# Fitting a minibinder to a glycosyl transferase

How can a small protein cover exposed aromatic side chains while also satisfying the arginines among them? That is the problem posed by this site on a glycosyl transferase from Mycobacteriales, where a mostly basic helical face lies beside loops carrying both nonpolar and charged groups.

Target sequence: MLLIGIPAYGQHDYTHAVVSDLRRERADFVIVDNRGDYPRLEDEEVITPGRNLGWAGGSNFIFRHAFANGYTHAMTLNNDTRLSPGFVAGMLDPRIPSDAGIVVPVYDDVNGHLRILSDYRGPAGNYEPKPVLRKLPFTDGCALMMTKQAWLAIGDFDERAFGRFAWGADVDLCLRARTAGFGVYATEMAYINHFGRKSATGLSRLYGARAQFRYRYGLLRYWGKEWRLLTTRTSTMPLAPPTRDAVTGSEGGPTHA

Starting binder sequence: MLEEQVVKLARRLLSPENSDLIDSYFGGFPVDVHDEELLEELAKEFMEEHPDDIEEGIEIEFS

Backbone model:
């Protein structure tokens, strides 16, 4: 059971567009309205924190909220996105390995993380799901789902180490997940359009420099000079038939001790 | 003083010898490490967000 949370700070036309996709998908979702001015279209749940939590703070609020309310999966989702048909079913595909801590969709953002770039680059509404999973060393945080078991084991984004703008916080979260034995995956069963980097990259030399400075500082300080070795592996696998290993897979529920 | 230390840190971390695969993740935007106004803006933002790091000193060894 997945809760999708959207941190929003203005740009309400984007948020309204992705809300229409979330309703089409019958997703459980919440808007974290950091600016306090989101104009509801209908009955969407809106949480107004009273201050700008930032991306990391808003995302961490979403994870805590979801897992306190009985969800098994929680996603932070940028408001400047559009979602493929069957998005929730794709993100929750039961063929995703049970070690999954972090799962993301593929996307069209050529200026973003190339390891999750889709061959299809058109409108999300026309995407055809593919039974392919990519095992990643790290991933982009723009549409990032955590499993409850990973969140309980490693926590969430490190706001202190990476600040409220969170450059590098997503890489750090992925490295913590992998160190604890969880997998980081991109599924080709789900796809998004992501618009923000296309316009932000075109507007400011400061944006790129800030991002590069902050992620390098944070990763060097927290993971040391060898952090690059931790970020070099990737693999692709089909979403193959479920693994029904003879080894004790039926012991999931507590029976009487 | 402390701002000058953070400017030196930013210049070192933004230098081309620190390029890596993650650069494409953040758009790979070329940075002029002699753009003093840019470096000063980065330093001021850093000092606002990492006050504890500044008081502990900023010595990061690079390979």
């Amino acid at each position: 059971m997945l809760l999708i949370g959207i941190p929003a700070y203005g740009q309400h036309d984007y948020t309204h567009a992705v809300v229409s996709d979330l309703r089409r998908e019958r997703a459980d979702f919440v808007i974290v309205d950091n600016r306090g001015d989101y104009p509801r279209l209908e009955d969407e749940e809106v949480i107004t924190p009273g201050r700008n939590l930032g991306w990391a703070g808003g995302s961490n609020f979403i994870f805590r909220h979801a897992f306190a309310n009985g969800y098994t999966h929680a996603m932070t989702l940028n408001n400047d996105t559009r979602l493929s048909p069957g998005f929730v079913a794709g993100m929750l595909d039961p063929r995703i390995p049970s070690d999954a801590g972090i799962v993301v969709p593929v996307y069209d953002d050529v200026n973003g993380h190339l390891r999750i770039l889709s061959d299809y680059r058109g409108p999300a509404g026309n995407y055809e799901p593919k039974p392919v999973l990519r095992k990643l060393p790290f991933t982009d945080g723009c549409a990032l789902m955590m499993t409850k078991q990973a969140w309980l084991a490693i926590g969430d984004f490190d706001e202190r180490a990476f600040g409220r703008f969170a450059w590098g916080a997503d890489v750090d979260l992925c490295l913590r997940a992998r160190t604890a034995g969880f997998g980081v995956y991109a599924t080709e069963m789900a796809y998004i359009n992501h618009f923000g980097r296309k316009s932000a990259t075109g507007l400011s030399r400061l944006y790129g420099a800030r991002a590069q400075f902050r992620y390098r500082y944070g990763l060097l300080r927290y993971w040391g000079k060898e952090w690059r070795l931790l970020t070099t592996r990737t693999s692709t696998m089909p979403l193959a038939p479920p693994t029904r290993d003879a080894v004790t897979g039926s012991e999931g529920g507590p029976t009487h001790a | 003083m402390l701002e000058e230390q953070v400017v030196k840190l930013a210049r070192r971390l933004l230098s081309p010898e620190n390029s890596d695969l993650i650069d494409s993740y953040f758009g790979g935007f070329p940075v002029d490490v002699h753009d003093e106004e840019l470096l000063e803006e980065l330093a001021k933002e850093f000092m606002e967000e990492h006050p504890d790091d500044i008081e502990e000193g900023i010595e990061i060894e690079f390979s």

All structures and binding outcomes here are predicted, not measured. Each round mutates the reference, meaning the best design so far. The binder has 63 residues, so any higher residue number belongs to the target.

## The long loop and helices 2 and 3

Round 1 tests S24K. The binder's Ser24, in the long loop after helix 1, only brushes target Asn111, Gly112 and Leu114. Note that S24K is expected to strengthen the complex, so it enters the reference. The lysine merely grazes Asn111 and Gly112, and the contacts do not explain the gain.

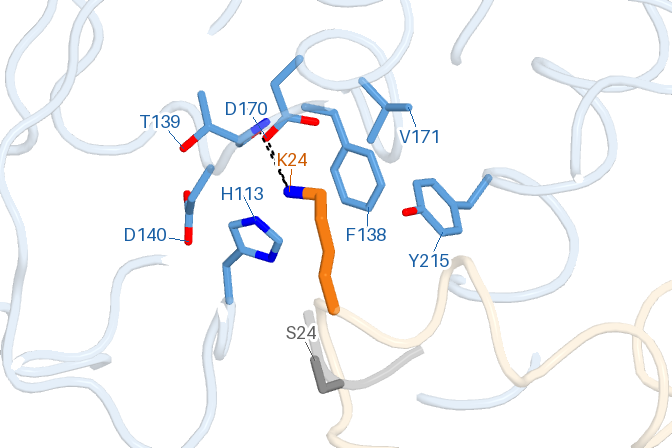
S24K near target Phe138, Asp140 and Asp170, with the old side chain gray, the new one orange and target residues blue. In every panel, a dashed line is a polar contact in that particular model; the text counts only contacts that most of the models share.

Round 2 tests I22M+L42I. The loop's Ile22 rests on target Tyr215 and Trp227, and Leu42 in helix 2 on Leu206, Ala209 and Arg210. Swapped into the reference, the pair greatly impairs predicted binding. Met22 adds Phe138, while Ile42 trades Leu206 and Arg210 for Phe213. Branching near the backbone may fit position 42 poorly, though neither mutation is isolated.

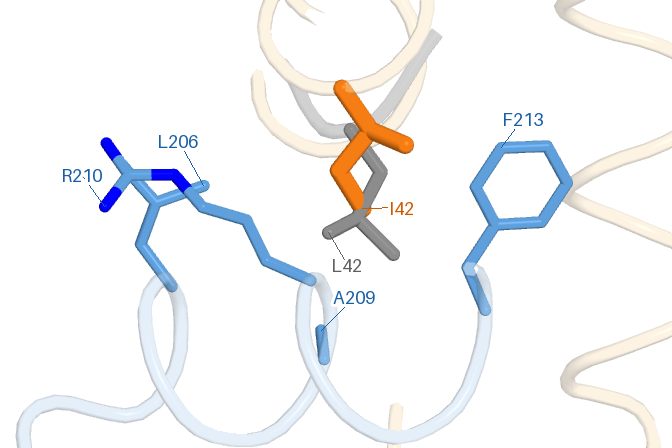
L42I among target Leu206, Ala209, Arg210 and Phe213.

Round 3 tests K24F+F46L+I54P. Lys24 grazes target Asn111 and Gly112, Phe46 in helix 2 lies against Phe213, Arg214 and Tyr217, and Ile54 in helix 3 brushes Tyr217. Put simply, the modelled binder sticks less tightly. Phe24 finds little to hold, and positions 46 and 54 both lose Tyr217, which may contribute.

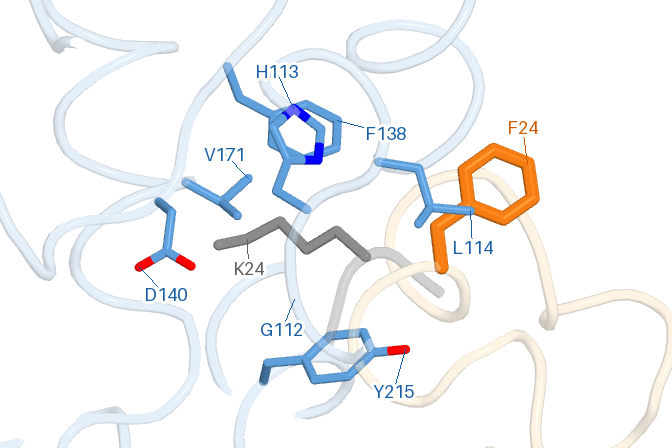
K24F near target Gly112, Leu114 and Phe138.

Round 4 tests E49S+E56K+I60Y. Glu49 in helix 2 and Glu56 in helix 3 form salt bridges with target Arg214 and Arg221 respectively, while Ile60 meets Leu220 and Gly224. The combination is expected to weaken the complex. Both bridges disappear and Tyr60 keeps only Leu220. Removing acids from this basic face is a plausible cost.

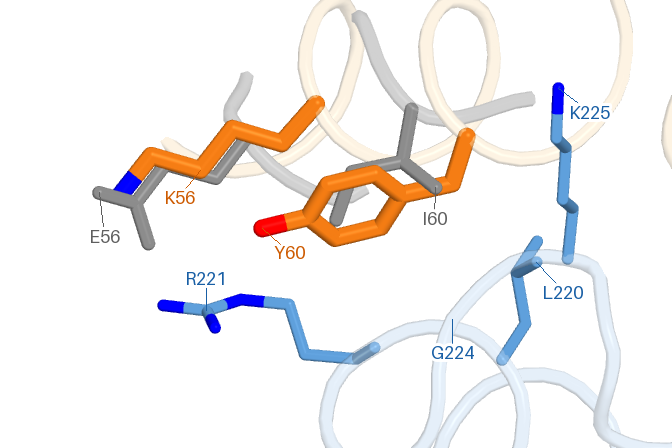
I60Y and E56K beside target Leu220, Arg221, Gly224 and Lys225.

Round 5 tests F26E+E45D. The loop's Phe26 lightly touches target Asn111 and Gln212, and Glu45 in helix 2 pairs with Arg210. In the reference, these changes severely impair computed binding. No reliable pose emerges, so blaming the missing ring or the shorter acid would be guesswork.

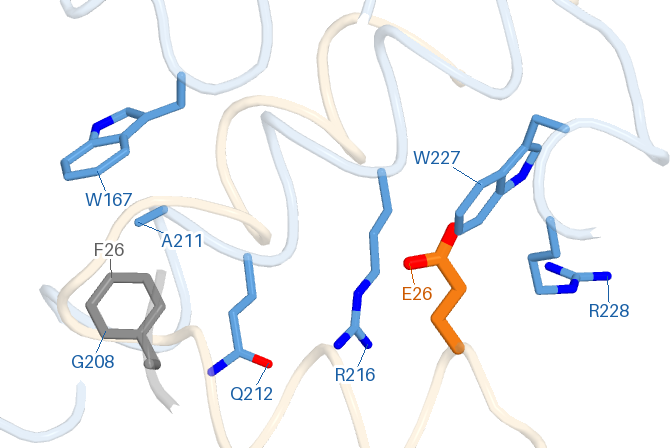
F26E laid onto the earlier pose, near target Trp167, Ala211 and Gln212.

Round 6 tests K24F+I54P. Lys24 sits loosely by target Asn111 and Gly112, and Ile54 by Tyr217. In short, this binder is predicted to hold less tightly. Phe24 only skims Gly112, and Pro54 has no lasting partner. Proline may disturb helix 3, or the lysine's charge may be missed.

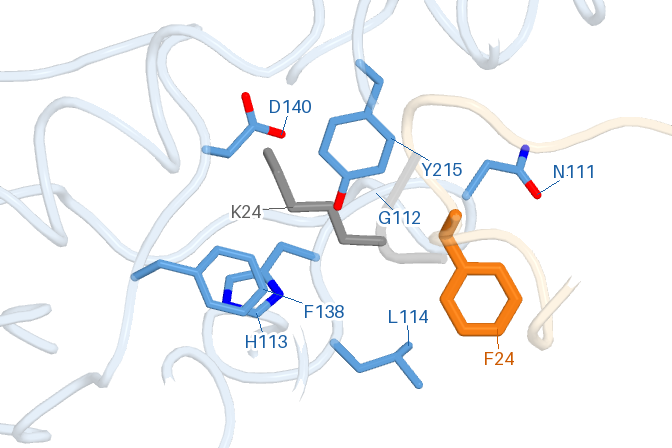
K24F near target Asn111, Gly112 and Asp140.

Round 7 tests L21E+H50E. Leu21 in the long loop leans on target Arg228, and His50, just beyond helix 2, brushes Ala161. The pair is expected to strengthen the complex and joins the reference. Glu21 lies against Phe138 and forms a salt bridge with Arg115, while Glu50 makes no steady contact. The bridge may help, as may extra negative charge near a basic surface.

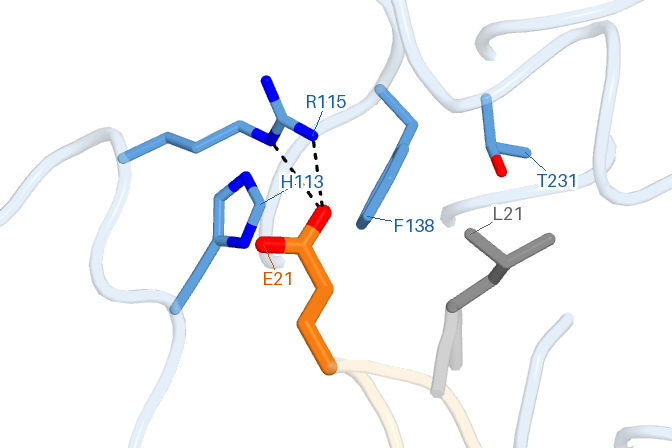
L21E beside target His113, Arg115, Phe138 and Thr231.

## The helical face around target Phe213

Round 8 tests L9D+L13M+F46V. Leu9 and Leu13 in helix 1 join Phe46 in covering target Phe213 and Tyr217, with Leu13 also reaching Arg216 and Leu220. Swapped into the reference, the trio sharply reduces predicted binding. The binder cannot be placed with confidence. Putting a charge into this nonpolar cluster is one likely penalty.

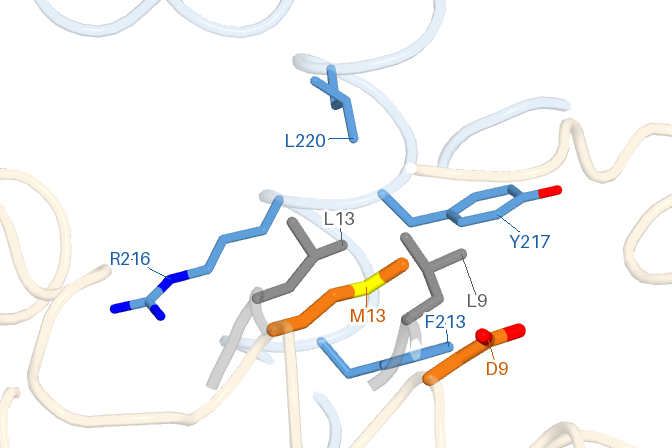
L13M and L9D beside target Phe213, Arg216, Tyr217 and Leu220.

Round 9 tests D32T+E45M. The loop's Asp32 has no stable target contact, whereas Glu45 bridges to target Arg210. Put simply, the modelled binder sticks far less tightly. Its pose is uncertain, but methionine cannot form that salt bridge. Together with round 5, this suggests that Glu45 matters, although it never changes alone.

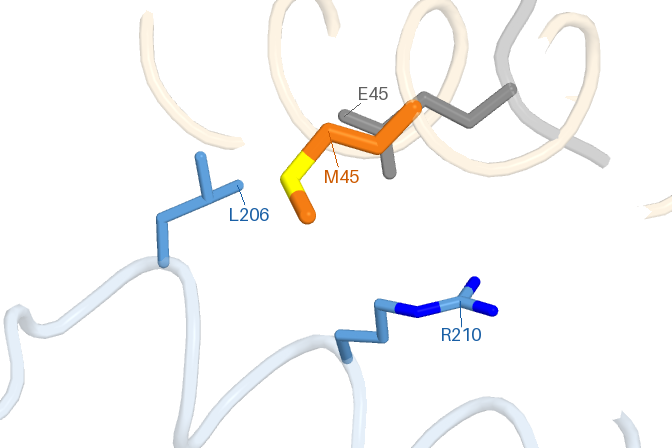
E45M beside target Leu206 and Arg210.

Round 10 tests F46L alone. Phe46 spans target Phe213, Arg214 and Tyr217. Note that the mutation is expected to weaken the complex. Leu46 retains only Phe213, suggesting that in this reference the smaller side chain leaves part of the patch uncovered.

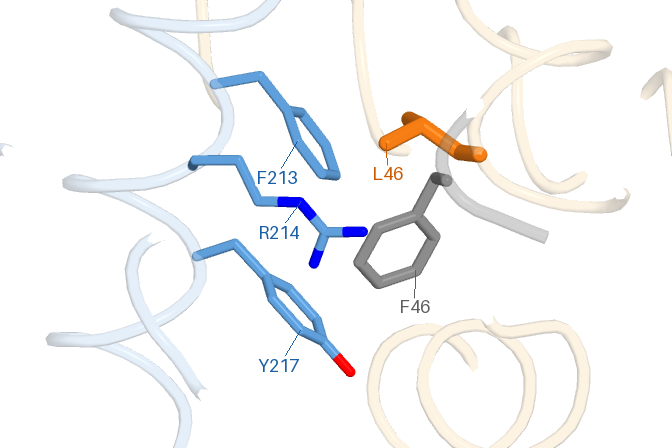
F46L against target Phe213, Arg214 and Tyr217.

Round 11 tests L42A. Leu42 currently rests on target Ala209 and Arg210. Placed in the reference, alanine impairs computed binding. It only grazes Leu206, Arg210 and Phe213, probably because a methyl group cannot fill the space that leucine occupies.

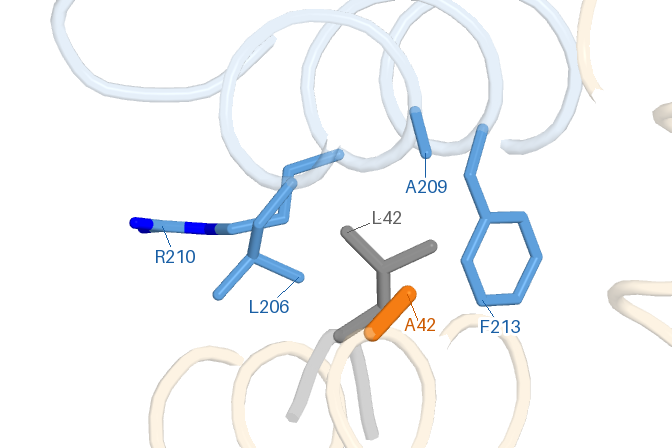
L42A among target Leu206, Ala209, Arg210 and Phe213.

Round 12 tests L13E+E49D. Leu13 nestles among target Phe213, Arg216, Tyr217 and Leu220, and Glu49 pairs with Arg214. In plain terms, the predicted grip is much looser. The pose shifts, Glu13 keeps only its backbone hydrogen bond to Arg216, and Asp49 scarcely reaches Arg214. Lost nonpolar cover and the broken salt bridge could both contribute.

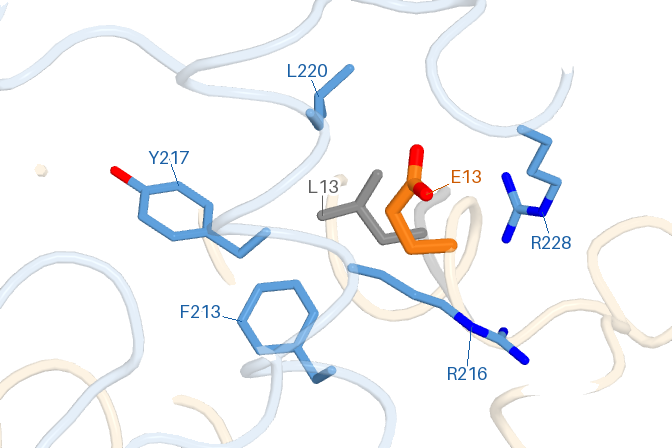
L13E among target Phe213, Arg216, Tyr217 and Leu220.

## Around target Gln212, Tyr215 and Tyr217

Round 13 tests D20N+I22M+G57V. The loop's Asp20 bridges to target Arg228, Ile22 contacts Phe138, Tyr215 and Trp227, and Gly57 in helix 3 hardly reaches Tyr217, Leu220 and Arg221. The set is expected to strengthen the complex and is carried forward. Asn20 hydrogen-bonds to Tyr215, Met22 exchanges Trp227 for Val171, and Val57 settles against the residues that glycine only approached. Filling that gap plausibly helps, but the credit cannot be divided.

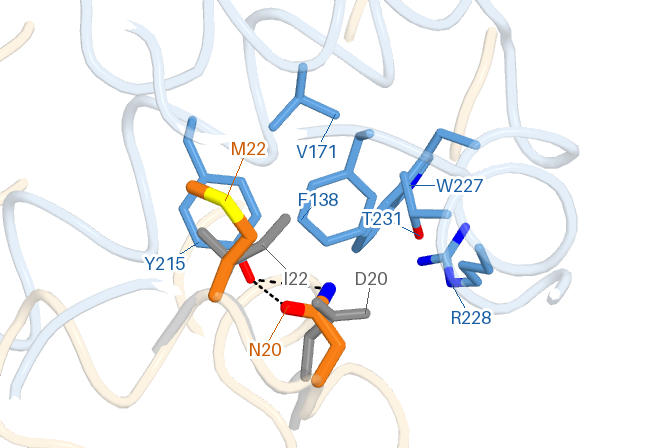
I22M and D20N near target Phe138, Val171, Tyr215 and Arg228.

Round 14 tests F29Y. The loop's Phe29 lies on target Gly208, and its backbone hydrogen-bonds to Gln212. Swapped into the reference, tyrosine leaves predicted binding about the same and is not kept. The Gly208 contact goes but the backbone bond survives, which may explain the tolerance.

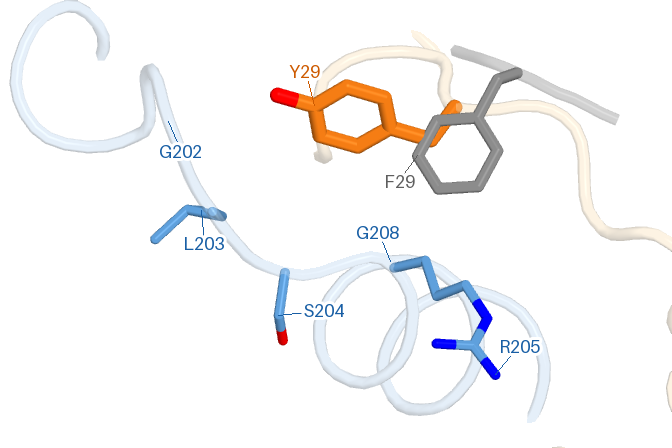
F29Y near target Ser204, Arg205 and Gly208.

Round 15 tests L14Y+D23L. Leu14 in helix 1 touches target Ala209, Gln212 and Phe213, while the loop's Asp23 hydrogen-bonds to Tyr215 and pairs with Arg216. Put simply, the modelled binder sticks much less tightly. Tyr14 keeps its neighbours and adds a hydrogen bond to the Ala209 backbone, but Leu23 only brushes Gln212. Losing the aspartate's polar bonds seems the likelier cause.

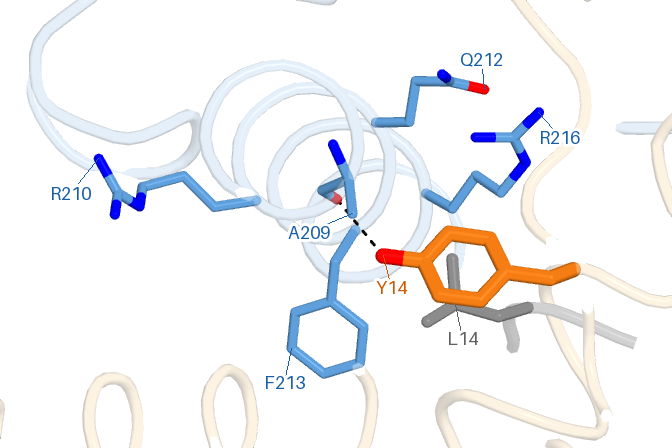
L14Y beside target Ala209, Gln212 and Phe213.

Round 16 tests E21D+F46L. Glu21 contacts target Phe138 and bridges to Arg115, and Phe46 covers Phe213, Arg214 and Tyr217. The pair is expected to strengthen the complex and enters the reference. Asp21 only skims Leu114, while Leu46 here keeps the ring's partners. The binder's Lys24 gains salt bridges to target Asp140 and Asp170, despite approaching the positive Arg197. Since F46L alone lowers predicted binding in round 10, the gain may reflect a rearranged loop or the changed background.

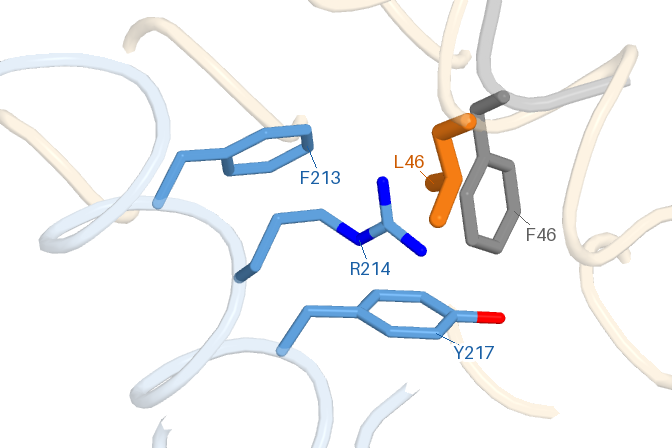
F46L beside target Phe213, Arg214 and Tyr217.

## The whole interface

The best design comes from round 16 and carries D20N+L21D+I22M+S24K+F46L+H50E+G57V relative to the start. Its predicted binding is far better, and its interface is modelled with confidence.

Final binder sequence: MLEEQVVKLARRLLSPENSNDMDKYFGGFPVDVHDEELLEELAKELMEEEPDDIEEVIEIEFS

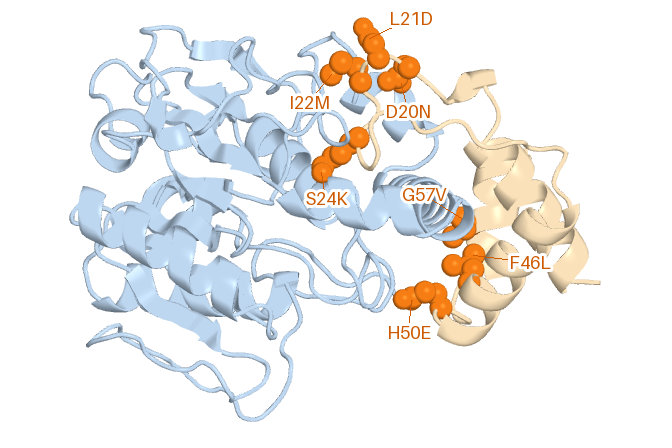
The final complex, with the target pale blue, the binder pale orange and side chains that differ from the start as orange spheres.

The predictions favor a nonpolar centre over the target's helical face from Leu206 to Leu220, supplied by binder Leu9, Leu13, Leu14, Leu42, Leu46 and Val57. Position 42 prefers leucine to alanine, while the choice between phenylalanine and leucine at 46 appears to depend on context.

Around that centre, they favor acids facing arginines: binder Asp23 for target Arg216, and full-length glutamates at 45 and 49 for Arg210 and Arg214. In the final loop, Lys24 meets target Asp140 and Asp170, Met22 covers Phe138, and the rings of Tyr25 and Phe26 lie against Trp167 and Tyr207 respectively.

They disfavor designs that put charge at 9 or 13, remove or shorten those acids, or combine phenylalanine at 24 with proline at 54. Most of these lessons come from grouped mutations, so each residue's share remains an inference.